# Editing a minibinder against a flavodoxin-like domain

A tryptophan stands out from one helix of this binding site, with leucines, a valine and a phenylalanine nearby and a more polar set of loops beyond. The target is a flavodoxin-like domain-containing protein from Pseudomonadota, and its partner is an 84-residue helical minibinder. All structures and binding changes described here are computed, and none has been measured.

Target sequence: MASPKILVAYYSETGHTRAAAEGVAAALAADMMEIVADDFRWPGVLGFLQRGWRALRHQGAAIRPATRSPIDYDLLIIGSPVWVGHVSPPVRSYMESIRAWKGPIAFFVTFDGQGGRPTLADMAELAGRQPIARMSVSAKDRHDGDDHEKIANFVATIRASMDQPTA

Starting binder: MTEAEGELMFALISIYLYLRRNEGRLSPELRRLYDEAKRLVRALAAGDESVLGEVADLAIEFADTIERAGDESVDEFRSFMDID

Predicted structure:
């Protein structure tokens, strides 16, 4: 059977989400697409306050047109940083923009110390369906090297799901 | 409550909680900002919305203070805000 075509769409502020996306895409031979937002103008500390408020308010962001469409893929993997326990505004807007597509999805999030579980819950609610796999990667995971095992487990779950007969 | 007022109150609470978490190791400048944040929180809790301009001033001064302290301090605040 031909290998599934997989897209990893992600937004990254600090580079942690990009690093996780790269690891997942390499393991699955997936295409990558960065979600690009032009909407965050304030740098530094005031910028963190602005980002936190927007995420808490469940606001989206202006994002550039996507360069790849999920209709060309068998699986869409969506990656977001955690902002105050919520999905980032650029990923919220992206997920809203593709909500008509109903194919299989998987999620991952990156965070410092907390907020992984509620952010994954946000993403499931946005999609209106459960993902075939989910992963959260903390700062401690990155520091301790545990992120590699988490990526491997996430990939294994995806592979197992994609190998199942169509119901 | 307006969106702008909500954003200012969010900023005040975030700054207050950060300073409270670090209460035992505040510089004199940050100690002054912590005392001011406590006063503003109490005023707003008592229903005095006339202080919202002072909240904006506090947020700007806090941001300047953290940024002058260096990149490690900025990153510590980013991490406290859980902005990955």
């Amino acid at each position: 059977m031909a290998s599934p075509k997989i897209l990893v769409a992600y937004y990254s502020e600090t580079g942690h989400t990009r690093a996780a996306a790269e690891g997942v895409a390499a393991a699955l031979a997936a295409d990558m697409m960065e979600i690009v937002a032009d909407d965050f103008r304030w740098p530094g500390v005031l910028g963190f306050l602005q980002r936190g408020w927007r995420a808490l308010r469940h606001q989206g962001a202006a994002i550039r047109p996507a360069t790849r469409s999920p209709i060309d893929y068998d699986l869409l993997i969506i990656g977001s940083p955690v902002w105050v326990g919520h999905v980032s505004p650029p990923v919220r807007s992206y997920m809203e923009s593709i909500r008509a597509w109903k194919g299989p999805i998987a999620f991952f999030v990156t965070f410092d110390g907390q907020g992984g579980r509620p952010t994954l819950a946000d993403m499931a609610e946005l999609a209106g369906r459960q993902p075939i796999a989910r992963m959260s990667v903390s700062a401690k995971d990155r520091h301790d090297g545990d992120d590699h095992e988490k990526i491997a487990n996430f990939v294994a779950t995806i592979r197992a799901s994609m190998d199942q007969p169509t119901a | 409550m307006t969106e702008a007022e909500g954003e200012l109150m969010f900023a005040l609470i975030s700054i207050y909680l950060y300073l409270r978490r670090n209460e035992g190791r505040l510089s004199p400048e940050l100690r002054r900002l912590y005392d001011e944040a406590k006063r503003l929180v109490r005023a707003l809790a008592a229903g005095d919305e006339s202080v919202l301009g002072e909240v904006a001033d506090l947020a700007i001064e806090f941001a300047d203070t953290i940024e002058r302290a260096g990149d490690e301090s900025v990153d510590e605040f980013r991490s406290f805000m859980d902005i990955d």

The binder's first helix lies against target L49, W53 and L56, its third covers V45 and L46, and its fourth meets F48 and D112. Its tail runs alongside the target strand containing V82 and W83. Each trial edits the parent sequence, meaning the best design so far, and is compared with it.

## S14F/D84R

After S14F/D84R, does the binder bind the target more or less avidly? Less avidly, the prediction suggests.

Binder D84, the last residue, hydrogen-bonds to target H16 and T110, forms a salt bridge with R142, and uses its backbone to bond with V82 and W83. Arginine keeps the H16 bond and pairs with target D112, but gives up the other bonds and brings positive charge near R142. In the first helix, F14 only grazes the target, much as serine did. Binder F77 and I83 also lose contact with target F48. The disturbed tail is a plausible cause, though the two edits are not separated.

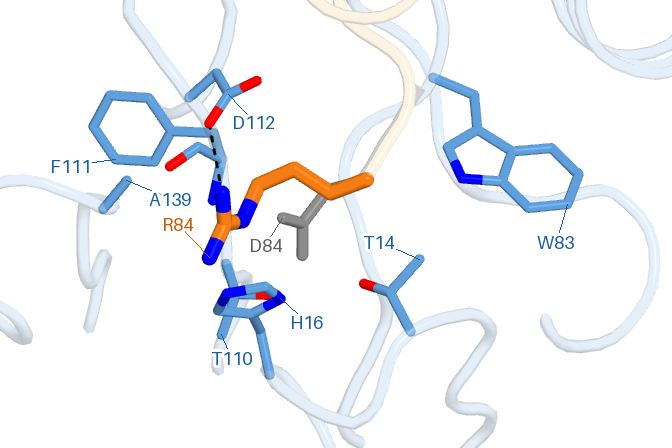
D84R is shown with the old side chain in gray, the new one in orange, and target residues including H16, T110 and D112 in blue. Each close-up shows one of several predicted models, with close polar atoms joined by dashes; the text counts only contacts that most of the models share.

## G6H

Could I trouble you to assess whether G6H makes this a better or a worse binder? A worse one, as modelled.

Binder G6, in the first helix, scarcely reaches target W53. Histidine rests against that ring, while far away binder D84 stops packing against target H16. The added contact may slightly shift how the binder sits, but the cause is not clear.

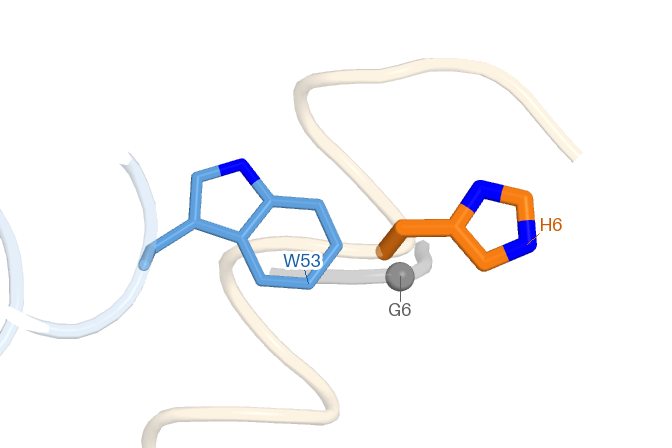
G6H is shown beside target W53.

## D84E

If we introduced D84E, should we expect the binder to improve? No, expect a decline.

Glutamate preserves the terminal residue's salt bridge with target R142 and hydrogen bond to H16. It loses the bonds to target T110 and W83, while its backbone finds T14. Since the charge is the same, the extra methylene probably fits this pocket less well.

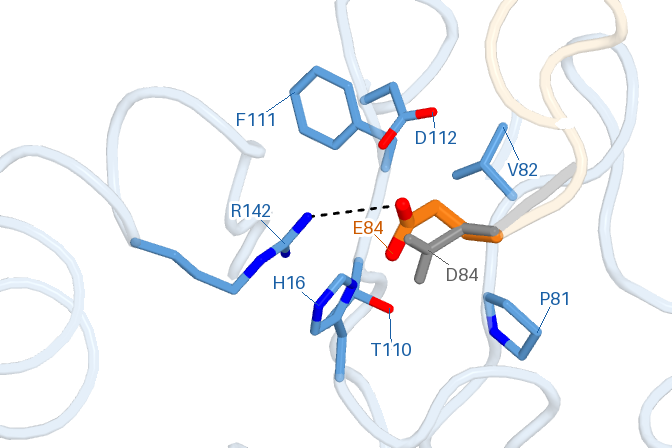
D84E is shown among target H16, T110, D112 and R142.

## D82G

Is predicted binding gained or reduced with D82G? Gained, and this variant becomes the parent sequence.

Binder residue 82, in the tail, makes a backbone-to-backbone hydrogen bond with target V84 both before and after the edit, so the contacts do not explain the gain. Glycine may let the tail bend more comfortably, or it may help by removing a negative charge from the neighbourhood of target D112.

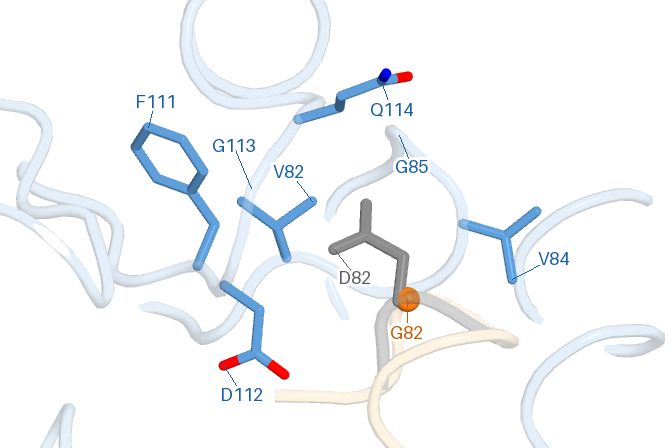
D82G is shown near target V82, V84 and D112.

## A59V/D84E

If A59V/D84E went into the binder, would the complex be more or less stable? Much less stable, by prediction.

In the third helix, V59 brushes target L46 and L49, adding little to alanine's faint contact with L46. Binder E84 keeps the salt bridge to target R142 but again lacks the T110 hydrogen bond, and binder M81 leaves target F48. The drop exceeds that of D84E alone. Valine's poor helix propensity could contribute, although the parent sequence has also changed since that trial.

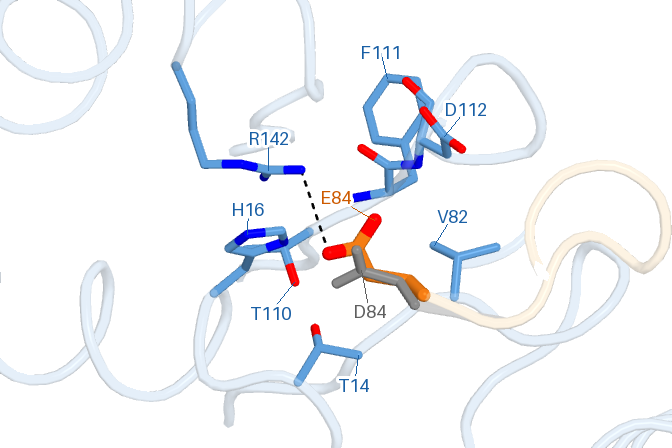
D84E is shown with target H16, T110 and R142.

## E3Q/A63V/F77N

After E3Q/A63V/F77N, does the binder hold the target more or less avidly? Far less avidly, the modelling suggests.

The variant has no reliable placement on the target, so only the old contacts can guide us. Binder E3 hydrogen-bonds to target W53 and Q59 and pairs with R57, A63 sits against V45 and L46, and F77 covers V45, F48 and L49. Glutamine removes a charge, valine may crowd a close fit, and asparagine puts a small polar group on a greasy surface. Any of these could contribute.

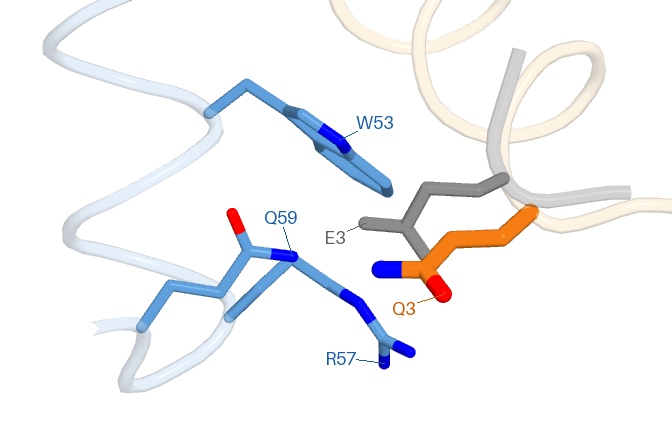
E3Q is shown by target W53, R57 and Q59, with the variant laid onto the earlier design's pose.

## F10Y/A11S/D84N

Would you judge that F10Y/A11S/D84N gives a better or a worse binder? The prediction is a worse binder.

In the first helix, Y10 keeps phenylalanine's contacts with target G52, W53 and L56, and S11 stays against L49. The larger change is in the tail, where neutral N84 bonds to the backbone of target V82 and D112 and lets go of H16, T110 and R142. Binder R78 also loses its salt bridge to target D112. This points toward D84N without isolating it.

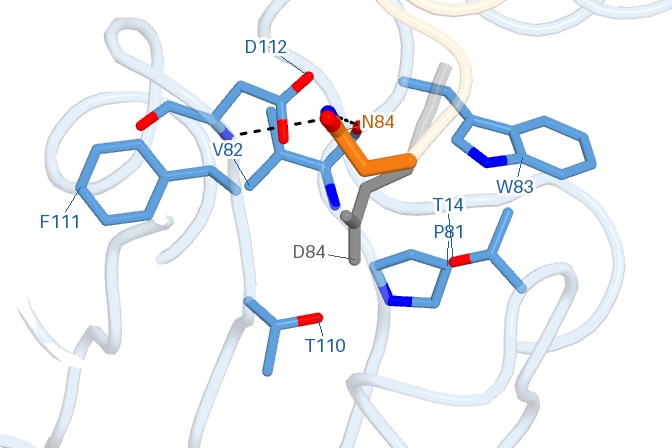
D84N is shown near target V82, T110 and D112.

## A63G/F77R

Should we expect A63G/F77R to improve the binder? No, expect a steep decline.

No dependable pose emerges. Glycine removes the methyl group that binder A63 presents to target V45 and L46, and may loosen the third helix. Arginine replaces the fourth helix's F77 with a charged group facing target V45, F48 and L49. Both edits plausibly weaken the same hydrophobic patch, and their effects cannot be told apart.

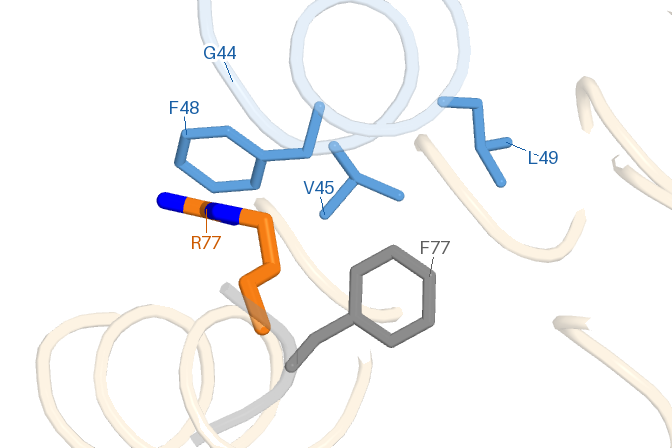
F77R is shown against target V45, F48 and L49, with the variant laid onto the earlier design's pose.

## R78D

Is binding gained or reduced with R78D? Sharply reduced, according to the prediction.

Binder R78, in the fourth helix, lies along target T14 and F48 and forms a salt bridge with D112. With aspartate, the binder's position becomes uncertain. The short acid probably cannot supply arginine's packing, and it would be expected to repel target D112.

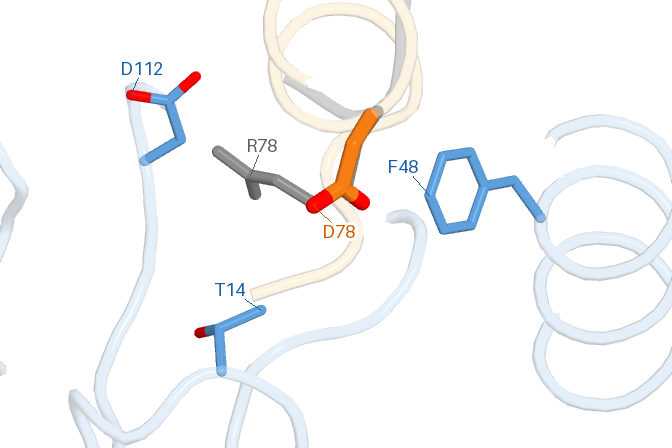
R78D is shown with target T14, F48 and D112.

## F10Y/S79D/I83L

With F10Y/S79D/I83L, would the complex be more or less stable? The modelled complex is far less stable.

Here too the binder cannot be placed with confidence. In the parent sequence, F10 rests on target G52, W53 and L56, S79 hydrogen-bonds to D112, and I83 fits among F48, R51 and W83. D79 would set one acid against another, which makes it a reasonable suspect. However, leucine's different branching or tyrosine's hydroxyl could also matter.

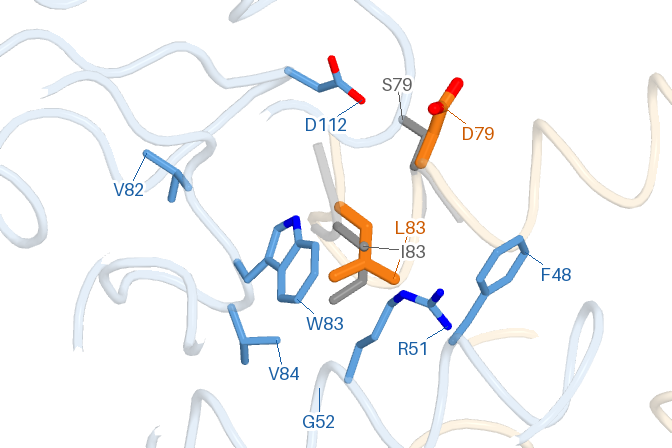
I83L and S79D are shown near target F48, R51, W83 and D112.

## S14Y/A59W

After S14Y/A59W, is the target bound more or less avidly? Less avidly, the calculation suggests.

Binder Y14 only skims target L49 and V84. W59 reaches from the third helix to rest on target L46 and L49, which alanine could not do. Binder F10 gains contact with target L49 and V74 with V45, but F77 loses F48. The added bulk may disturb the existing fit more than it helps, though neither edit can be singled out.

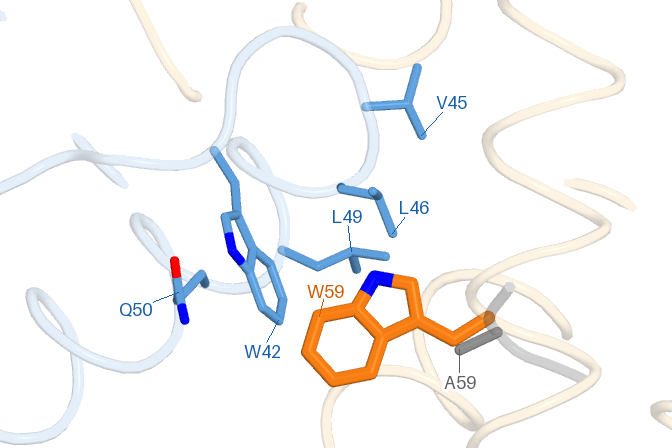
A59W is shown beside target L46 and L49.

## E7F/E67D

Does E7F/E67D make this a better or a worse binder? A better one in the prediction, and both edits enter the parent sequence.

Binder E7, in the first helix, packs only against target W53. Phenylalanine extends that contact to L49 and Q50, giving a largely nonpolar surface an aromatic partner. In the third helix, D67 preserves glutamate's packing on target V45 and its hydrogen bond to that residue's backbone. Binder M81 loses contact with target F48. The broader packing of F7 is an appealing explanation, but it is not tested alone.

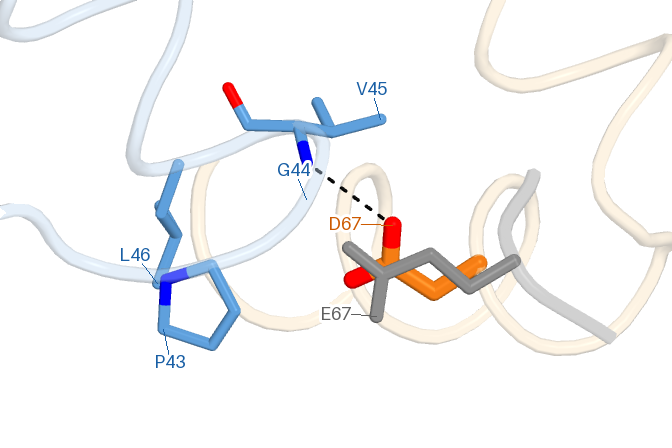
E67D is shown next to target G44, V45 and L46.

## I83H

If we introduced I83H, should we expect an improvement? No, a decline is predicted.

Histidine retains the tail isoleucine's contacts with target F48, R51 and W83, and adds hydrogen bonds to E13 and W83. Those bonds may not repay the cost of drawing a polar ring out of water. A nonpolar, branched side chain seems to suit this recess better.

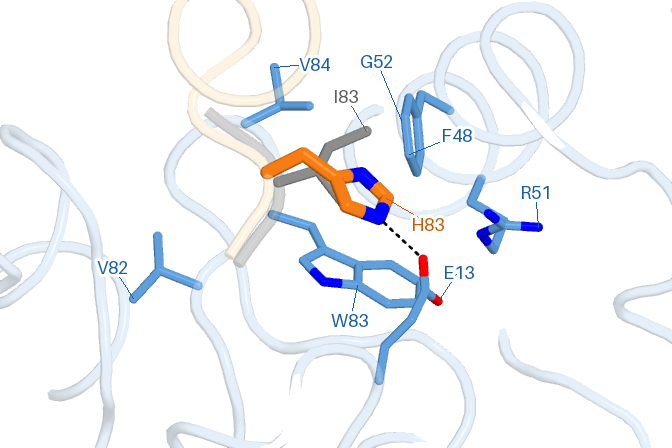
I83H is shown among target E13, F48, R51 and W83.

## E3D/A11S/S79R

Is binding gained or reduced with E3D/A11S/S79R? Gained, as computed, and all three edits pass into the parent sequence.

Binder D3 keeps the hydrogen bonds to target W53 and Q59 but loses the packing on W53 and the salt bridge with R57. S11 touches target L49 as alanine did. R79 trades serine's hydrogen bond to target D112 for packing against it. Meanwhile binder R78 loses its salt bridge to that aspartate, and binder D84 no longer sits close to it. More positive charge and less repulsion around target D112 could explain the gain, though no edit is isolated.

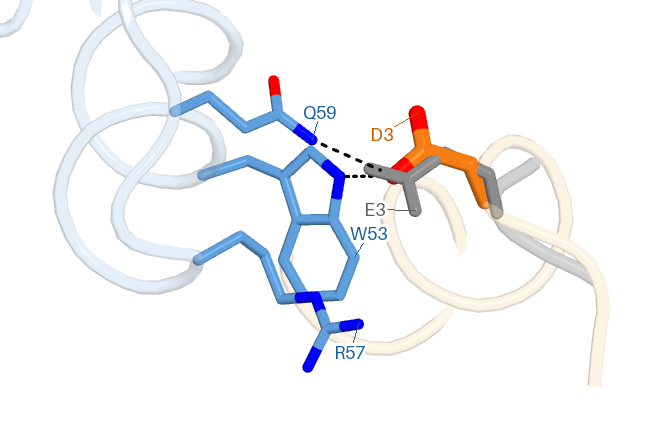
E3D is shown with target W53, R57 and Q59.

## D84N

If D84N alone went into the binder, would the complex be more or less stable? Less stable, the prediction says.

Asparagine is nearly the size of aspartate but uncharged. The terminal residue keeps its backbone bonds to target V82 and W83, while its side chain turns to the backbone of V82 and D112. The links to target H16, T110 and R142 disappear. Together with the glutamate result, this suggests that the pocket needs both negative charge and short reach.

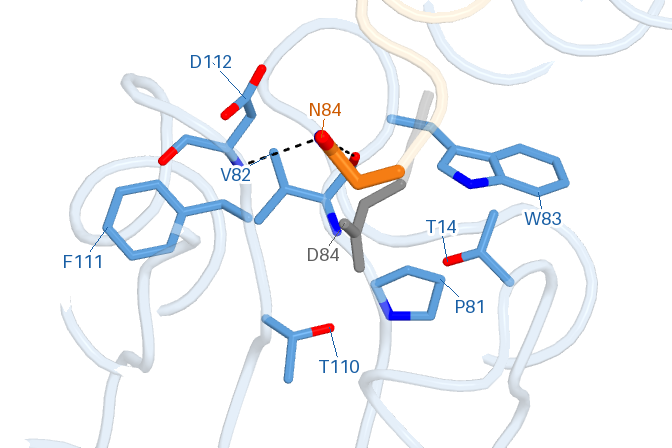
D84N is shown among target V82, W83, T110 and D112.

## D3E

After D3E, does the binder bind more or less avidly? Apparently neither; predicted binding looks unchanged, and the parent sequence keeps D3.

Restoring glutamate in the first helix recovers the packing on target W53 and the salt bridge with R57, while the hydrogen bonds to W53 and Q59 persist. Binder F10 also picks up target L49. These extras seem to count for little, which suggests that the earlier gain came from A11S, S79R or both.

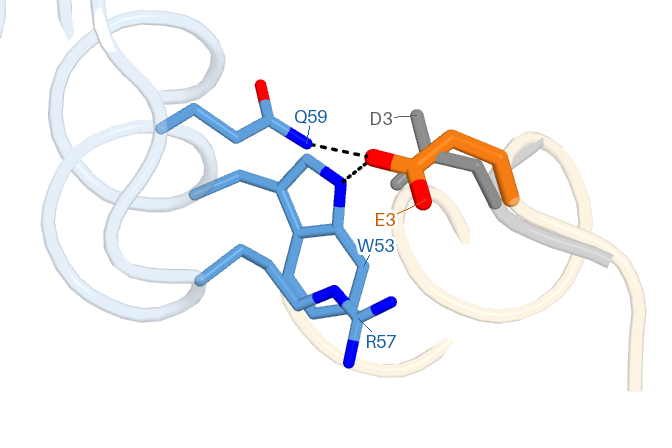
D3E is shown beside target W53, R57 and Q59.

## E23R

Could I ask whether E23R yields a better or a worse binder? Neither; it stays comparable in the prediction, and E23 is retained.

Binder residue 23 lies in a loop and makes no lasting contact with the target as either glutamate or arginine. Reversing its charge is probably too remote a change to affect the interface.

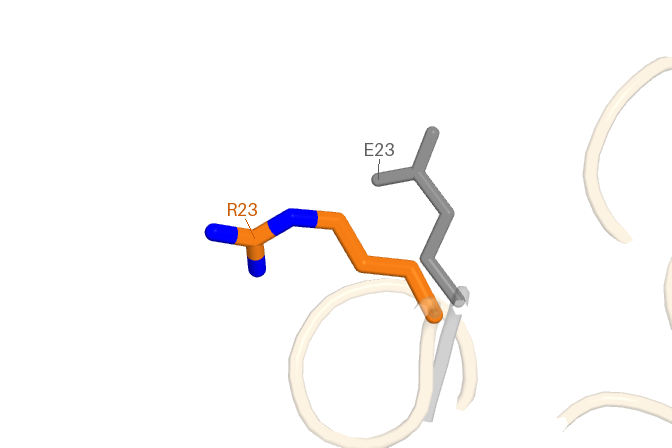
E23R is shown with no target residue close enough to draw.

## The overall best design

The best design carries E3D/E7F/A11S/E67D/S79R/D82G. Its interface is modelled with confidence, and its predicted binding is far better than that of the starting binder.

Final binder: MTDAEGFLMFSLISIYLYLRRNEGRLSPELRRLYDEAKRLVRALAAGDESVLGEVADLAIEFADTIDRAGDESVDEFRRFMGID

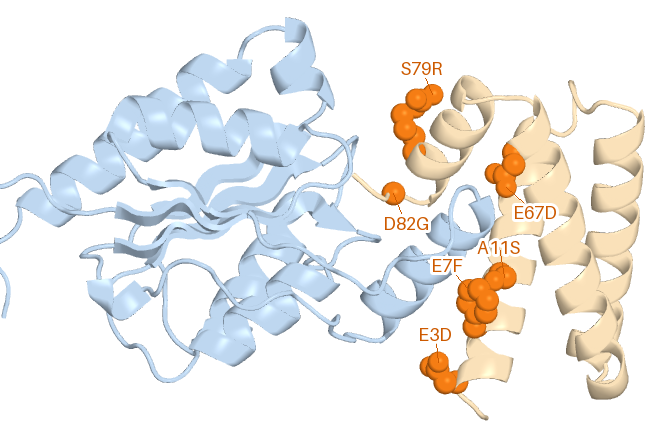
The whole final complex is shown with the target in pale blue, the binder in pale orange, and side chains that differ from the start as orange spheres.

## What this target wants from a binder

The predictions favor broad nonpolar cover of the target helix running from V45 to L56. Binder F7 and F10 flank target W53, while F62, A63, I66, V74 and F77 cover V45, L46, F48 and L49 between them. Polar replacements for F77 appear in variants with large predicted losses, though always alongside other edits. At the edges, either acid serves at binder position 3, and both can reach the backbone of target V45 from position 67.

In the tail, the predictions favor glycine at binder position 82, isoleucine at 83 and aspartate at 84. Of the residues tried at 84, only aspartate bonds to target H16, T110 and R142 together. Near target D112, the favored design has arginines at binder positions 78 and 79.

The predictions argue against an acid at binder position 78, and less directly at 79, and against lengthening, neutralizing or reversing the charge of D84. Histidine at 6 or 83 and the variants with larger residues at 14 or 59 also fare worse, even where they add contacts.